The target was a DUF2293 domain-containing protein from Hyphomicrobiales.

Target sequence: MSKFTYDIAAEHIRRKHPGCPDFVVHYFATEIATRSWQRASLGKAVGITMQNYLRHYMTDYDGLLLSGLGRKEARARVQPLVHAMLAIWKREPTLHTDRLGDDAHGRAGISNDPE

Starting minibinder sequence: MEEEEKEIEIIKEALKYMLKKLKEKIKSNPSLSGLLGKIEGLQELVEKMISEDEFDKFGELLSLIFEFQLVVKAGSQ

Predicted structure:
């Protein structure tokens, strides 16, 4: 069983999904930190948590299950939507960093203390 | 660097679908009736942004819908 702290999970999400808003990062990192993970890496735990939420609340996945589709087929049917939504979060935020960030630091809030 | 046109269309369909389902859930649950005005406003915004076909704006829309979904989820339980 593995446990991940909020800080480690949040840092991972921000690094892999820089376009993910802070409240979304907070939601997923909290969820990850409250579970015990059976033989999962941090990256796998993050991926499972984010995709599970998107499938259940942002697609018709549950409706497909209720109509009689198997779990594997239902997941396959909605997976393009899940990946498209994740692609949005994988992009760096353009409005914030383009104004304040100026180089390799590219991140608001930490550019003032680059040590 | 993908089939960006395809990805954009999938996102548009997902946004429309999520709004439809959220609106249905709000209308069917009296404890959520206070959200009717907010979902109507969000729907107008999404329809406008979809018609403008601007991918960068979809990130803002997804964030708003995610936030709204969290509120609906909490109110449903």
């Amino acid at each position: 069983m593995s446990k991940f702290t909020y800080d480690i999970a949040a840092e991972h999400i921000r690094r892999k999904h820089p376009g993910c808003p802070d409240f979304v990062v907070h939601y997923f990192a909290t969820e990850i930190a409250t579970r015990s993970w059976q033989r999962a890496s941090l990256g796998k735990a993050v991926g499972i948590t984010m995709q599970n939420y998107l499938r259940h609340y942002m697609t018709d996945y549950d409706g497909l299950l209720l109509s009689g589709l198997g779990r594997k087929e239902a997941r396959a049917r909605v997976q393009p939507l899940v990946h498209a939504m994740l692609a949005i979060w994988k992009r760096e935020p353009t409005l914030h960093t383009d104004r304040l960030g100026d180089d390799a630091h590219g991140r608001a809030g930490i550019s003032n203390d680059p040590e | 660097m993908e089939e960006e046109e395809k990805e954009i269309e999938i996102i548009k369909e997902a946004l429309k679908y999520m709004l439809k389902k959220l609106k249905e859930k709000i209308k069917s649950n009296p404890s959520l009736s206070g959200l009717l005005g907010k979902i109507e406003g969000l729907q107008e915004l999404v329809e406008k942004m979809i018609s403008e076909d601007e991918f960068d704006k979809f990130g803002e829309l997804l964030s708003l819908i995610f936030e709204f979904q969290l509120v609906v989820k909490a109110g449903s339980q």

All structures and effects on binding were predicted by computation, not measured.

## Design 1

The binder received four replacements: E to D at position 4, I to N at 10, and K to R at both 38 and 73. Predicted affinity rose, and this design became the parent sequence for further replacements. N10 lay against target P80 and L81, as isoleucine had, while R73 preserved lysine's hydrogen bond to target Y27. Positions 4 and 38 made no lasting contact, but binder E7 gained a hydrogen bond to target H83. No single replacement could be credited.

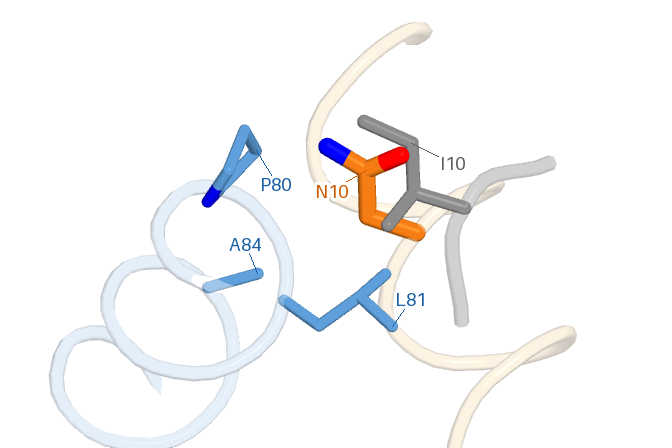
I to N at position 10 near target P80, L81 and A84, with the old side chain gray, the new one orange and target residues blue. Only one of the repeated predictions is pictured each time, with dashes for its possible hydrogen bonds; the text counts only contacts that most of the models share.

## Design 2

Replacing F with I at position 55, F with Y at 58, E with Q at 60 and L with E at 64 left predicted affinity about the same. I55 met target R91 more fully than phenylalanine had, and Q60 reached target L95, while the other two positions remained marginal or out of contact. The added contacts brought no evident net benefit, and the parent sequence stayed.

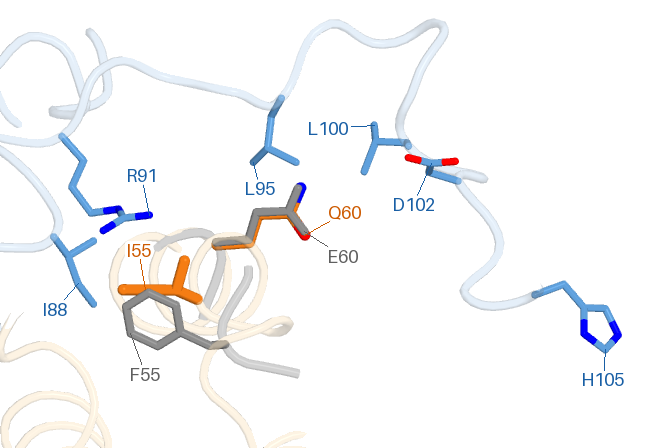
F to I at position 55 and E to Q at 60, with target residues including I88, R91 and L95.

## Design 3

M to I at position 18, L to E at 64 and R to Y at 73 were together expected to reduce affinity and were dropped. The binder could not be placed reliably, so its new contacts were unknown. In the parent sequence, M18 touched target M58 and R73 hydrogen-bonded to target Y27; disturbing either might have mattered.

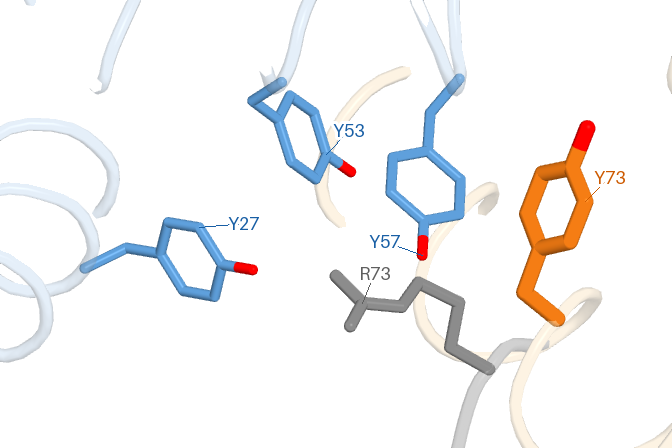
R to Y at position 73, with target Y27, Y53 and Y57.

## Design 4

With N to V at position 10 and Y to L at 17, the design was predicted to bind about as well as the parent sequence, which was retained. The binder shifted, and position 10 traded target P80 for A84. L17 lost tyrosine's contacts with target T59 and D60, while binder F66 gained target M58, perhaps in compensation.

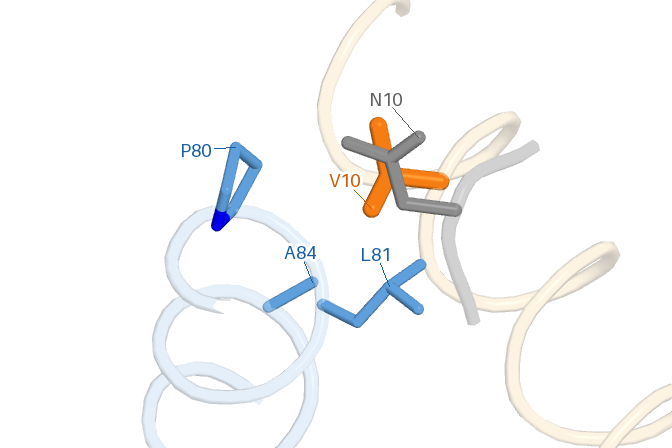
N to V at position 10, beside target P80, L81 and A84.

## Design 5

Y to F at position 17 and L to F at 62 were predicted to stabilize the complex, and both were carried forward. F17 still lay against target T59 and D60, without tyrosine's hydrogen bond, and added L81. F62 kept target M85, I88 and W89 and exchanged M58 for L54. An aromatic ring may have filled this hydrophobic patch better, but the binder also moved and its E7 formed a salt bridge with target R91, leaving the cause uncertain.

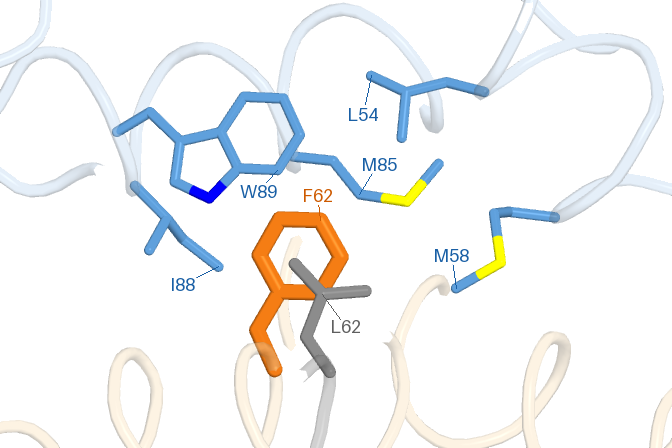
L to F at position 62, among target L54, M58, M85, I88 and W89.

## Design 6

After a single replacement, S to N at position 63, predicted affinity increased. Serine had only grazed target P21 and F23, whereas asparagine rested on P21 and hydrogen-bonded to target W89. Its longer amide side chain probably reached a polar partner that serine could not. N63 joined the parent sequence.

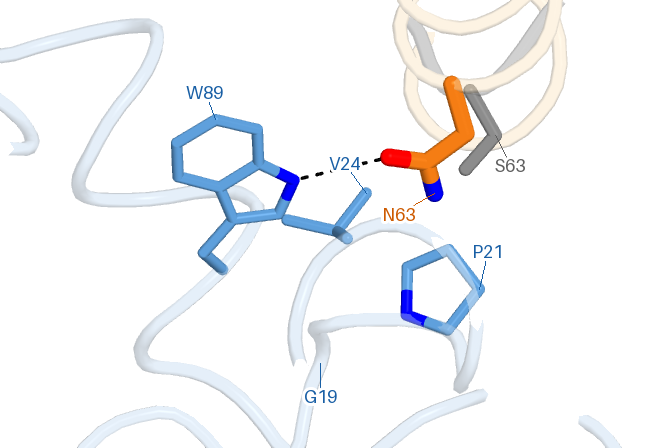
S to N at position 63, with target G19, P21, V24 and W89.

## Design 7

This design combined G to E at position 41 with Q to H at 69. It was predicted to bind better and became the parent sequence. Position 41 stayed off the interface. H69 retained glutamine's contacts with target Y53 and Y57, added M58 and hydrogen-bonded to Y53, as binder R73 now did too. A polar ring plausibly suited these tyrosines, although its introduction was not tested alone.

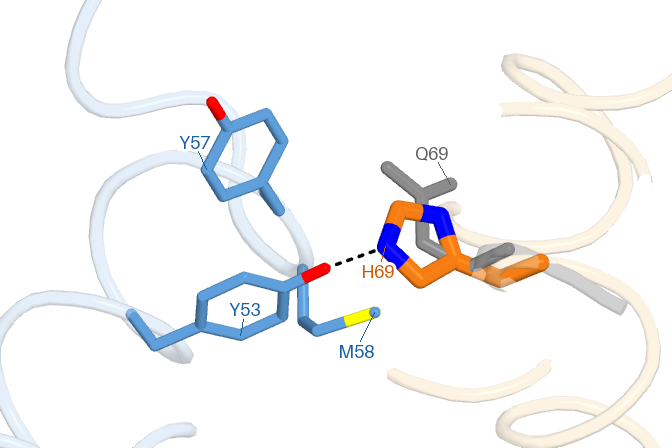
Q to H at position 69, beside target Y53, Y57 and M58.

## Design 8

The replacements were E to A at position 7, E to P at 13 and M to F at 18. Predicted affinity fell, and none was kept. A7 lost the salt bridge to target R91, and P13 lost the contact with target L81, although F18 added target Y57. Proline lacks the backbone hydrogen that helices use for bonding, so it may have distorted the binder's first helix.

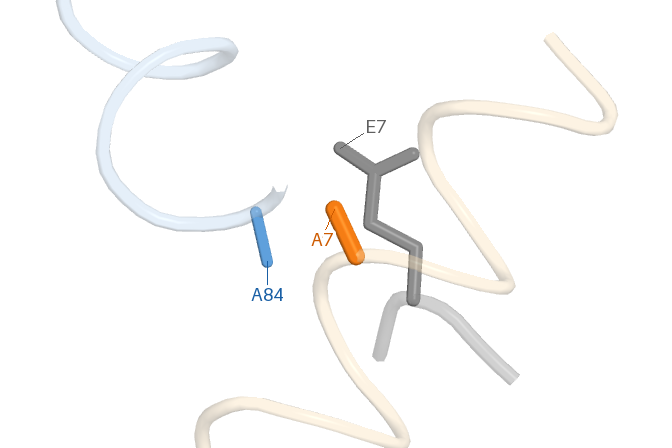
E to A at position 7 near target A84, with the old binder overlaid on the new pose.

## Design 9

On its own, H to F at position 69 was predicted to destabilize the complex, so histidine stayed. Phenylalanine touched only target M58, giving up Y57 and the hydrogen bond to Y53. Binder R73 also lost its bond to target Y53. This suggested that a ring alone was insufficient and that histidine's nitrogens mattered.

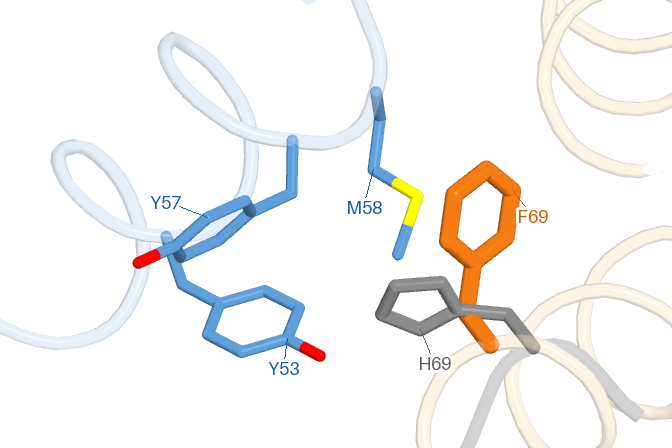
H to F at position 69, with target Y53, Y57 and M58.

## Design 10

E to N at position 7 was expected to enhance affinity and entered the parent sequence. Asparagine stayed against target A84 but gave up the salt bridge to target R91, which paired with binder D56 instead. Binder I11 and F55 gained contacts with target M85 and A87, respectively. The shorter, neutral side chain may have let these neighboring surfaces settle closer together.

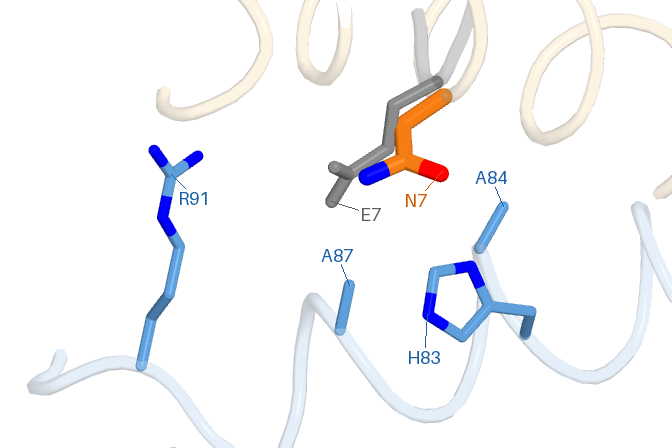
E to N at position 7, near target H83, A84, A87 and R91.

## Design 11

With F to S at position 17, M to L at 18 and E to W at 67, predicted affinity decreased sharply, and the design was discarded. F17 had covered target M58, T59 and D60, whereas serine made no persistent contact. L18 and W67 kept their predecessors' partners, target M58 and F23. Loss of the large ring at position 17 was therefore the likeliest cause, though it was not isolated.

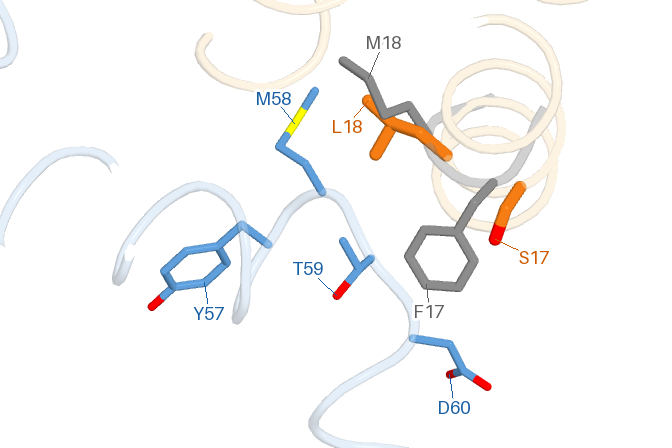
F to S at position 17 and M to L at 18, with target Y57, M58, T59 and D60.

## Design 12

E to K at position 67 made little difference to predicted affinity and was not adopted. Both side chains leaned on target F23. Since reversing the charge was tolerated, that contact probably relied on their hydrocarbon stems more than their charged tips.

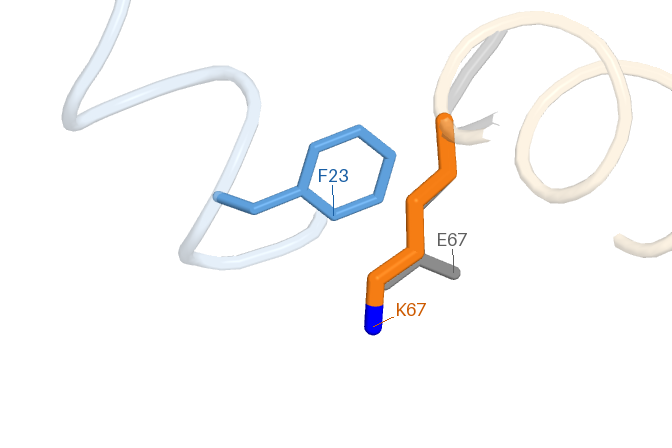
E to K at position 67, beside target F23.

## Design 13

E to T at position 2, M to V at 18 and V to F at 46 gave a design predicted to bind better, which became the parent sequence. V18 touched target M58 just as methionine had, and positions 2 and 46 did not engage the target. The contacts did not explain the gain.

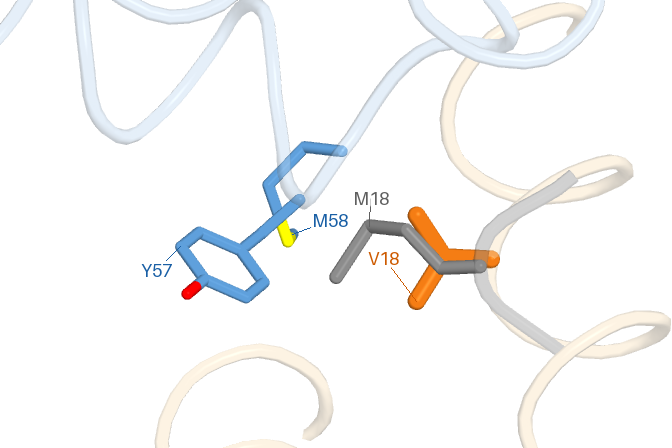
M to V at position 18, near target Y57 and M58.

## Design 14

When F to L at position 17 was paired with L to I at 70, the design was predicted to bind worse, and neither was retained. L17 kept target T59 and D60 but no longer reached M58. I70 added target Y53 to its contacts, while binder R73 lost its hydrogen bond to that tyrosine. Either reduced coverage at position 17 or the disturbed bond could have been responsible.

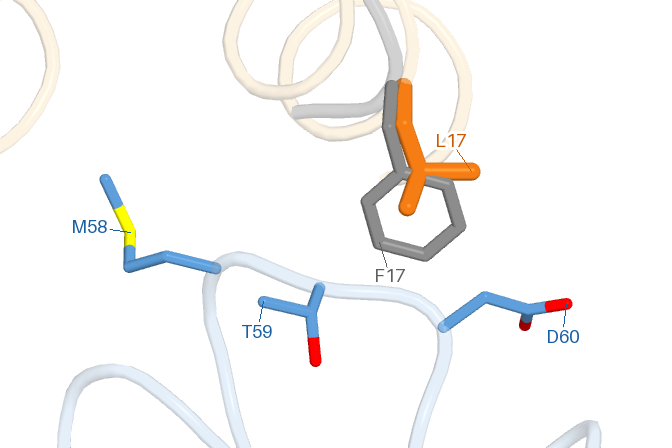
F to L at position 17, with target M58, T59 and D60.

## Design 15

L to Q at position 45 and F to Y at 62 left predicted affinity essentially level, so the parent sequence stood. Position 45 lay outside the interface, and Y62 met target M85, I88 and W89 as phenylalanine had. The patch apparently accepted either ring without rewarding the extra hydroxyl.

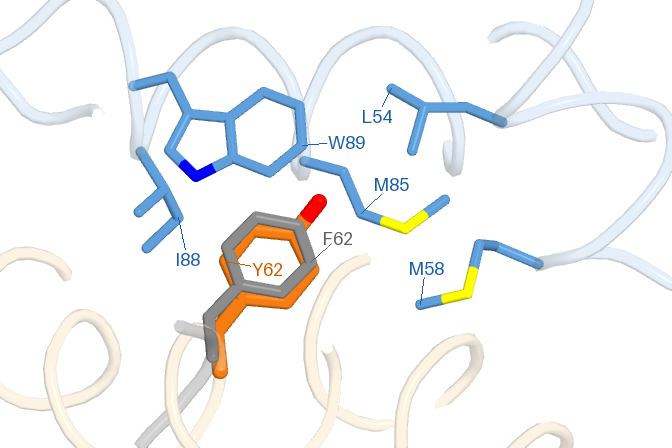
F to Y at position 62, among target L54, M58, M85, I88 and W89.

## Design 16

This design carried L to Q at position 45, F to L at 55, L to N at 64 and F to R at 66. Predicted affinity fell steeply, and all four were dropped. F66 had nestled among target F23, V24, F28, Y53, M58 and W89; arginine instead lay against Y27 and Y57, and the binder shifted. A charged group probably suited that hydrophobic pocket poorly, although L55 also lost target A87 and R91.

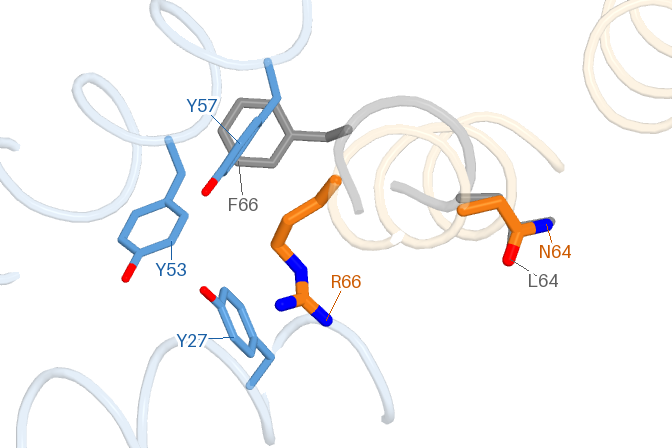
F to R at position 66 and L to N at 64, with target Y27, Y53 and Y57 and the old binder overlaid on the new pose.

## Design 17

F to W at position 58 and E to V at 67 were expected to leave affinity roughly unchanged and were not kept. Binder position 58 lost a glancing contact with target I88, while V67 still touched target F23. Contacts gained and lost elsewhere may have balanced out.

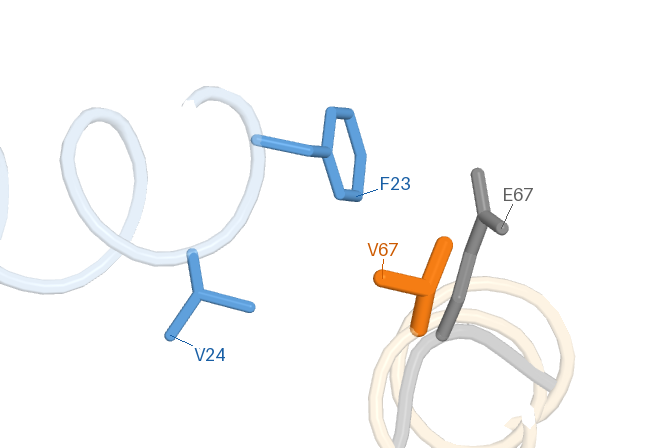
E to V at position 67, near target F23 and V24.

## What the predictions favored

Design 13 was the best overall and was predicted to bind far better than the starting minibinder, with a confidently modelled interface.

Final sequence: MTEDEKNIENIKEALKFVLKKLKEKIKSNPSLSGLLGRIEELQELFEKMISEDEFDKFGELFNLIFEFHLVVRAGSQ

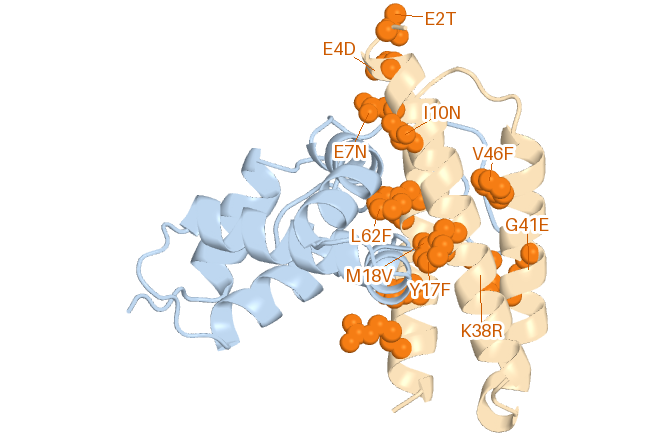
The final complex, with the target pale blue, the binder pale orange and side chains that differ from the start as orange spheres.

The predictions favored a hydrophobic center on the binder's third helix: F66 in the pocket lined by target F23, V24, F28, Y53, M58 and W89, and phenylalanine or tyrosine at position 62 against target M85, I88 and W89. On the first helix, F17 covered target M58 to D60, while I11, A14 and V18 supplied smaller nonpolar contacts.

Around this center, they favored well-placed polar groups: N63 bonding to target W89, H69 to target Y53, and R73 to target Y27 and Y53. Neutral asparagine was preferred to glutamate at position 7, with binder D4 and D56 pairing with target R91. Position 67 tolerated either charge.

The clearest replacement to avoid was H to F at position 69, which lowered predicted affinity by itself. Arginine at 66 and serine at 17 accompanied the largest predicted losses, and proline at 13 and tyrosine at 73 were also suspect, though each of these was tried only alongside other replacements.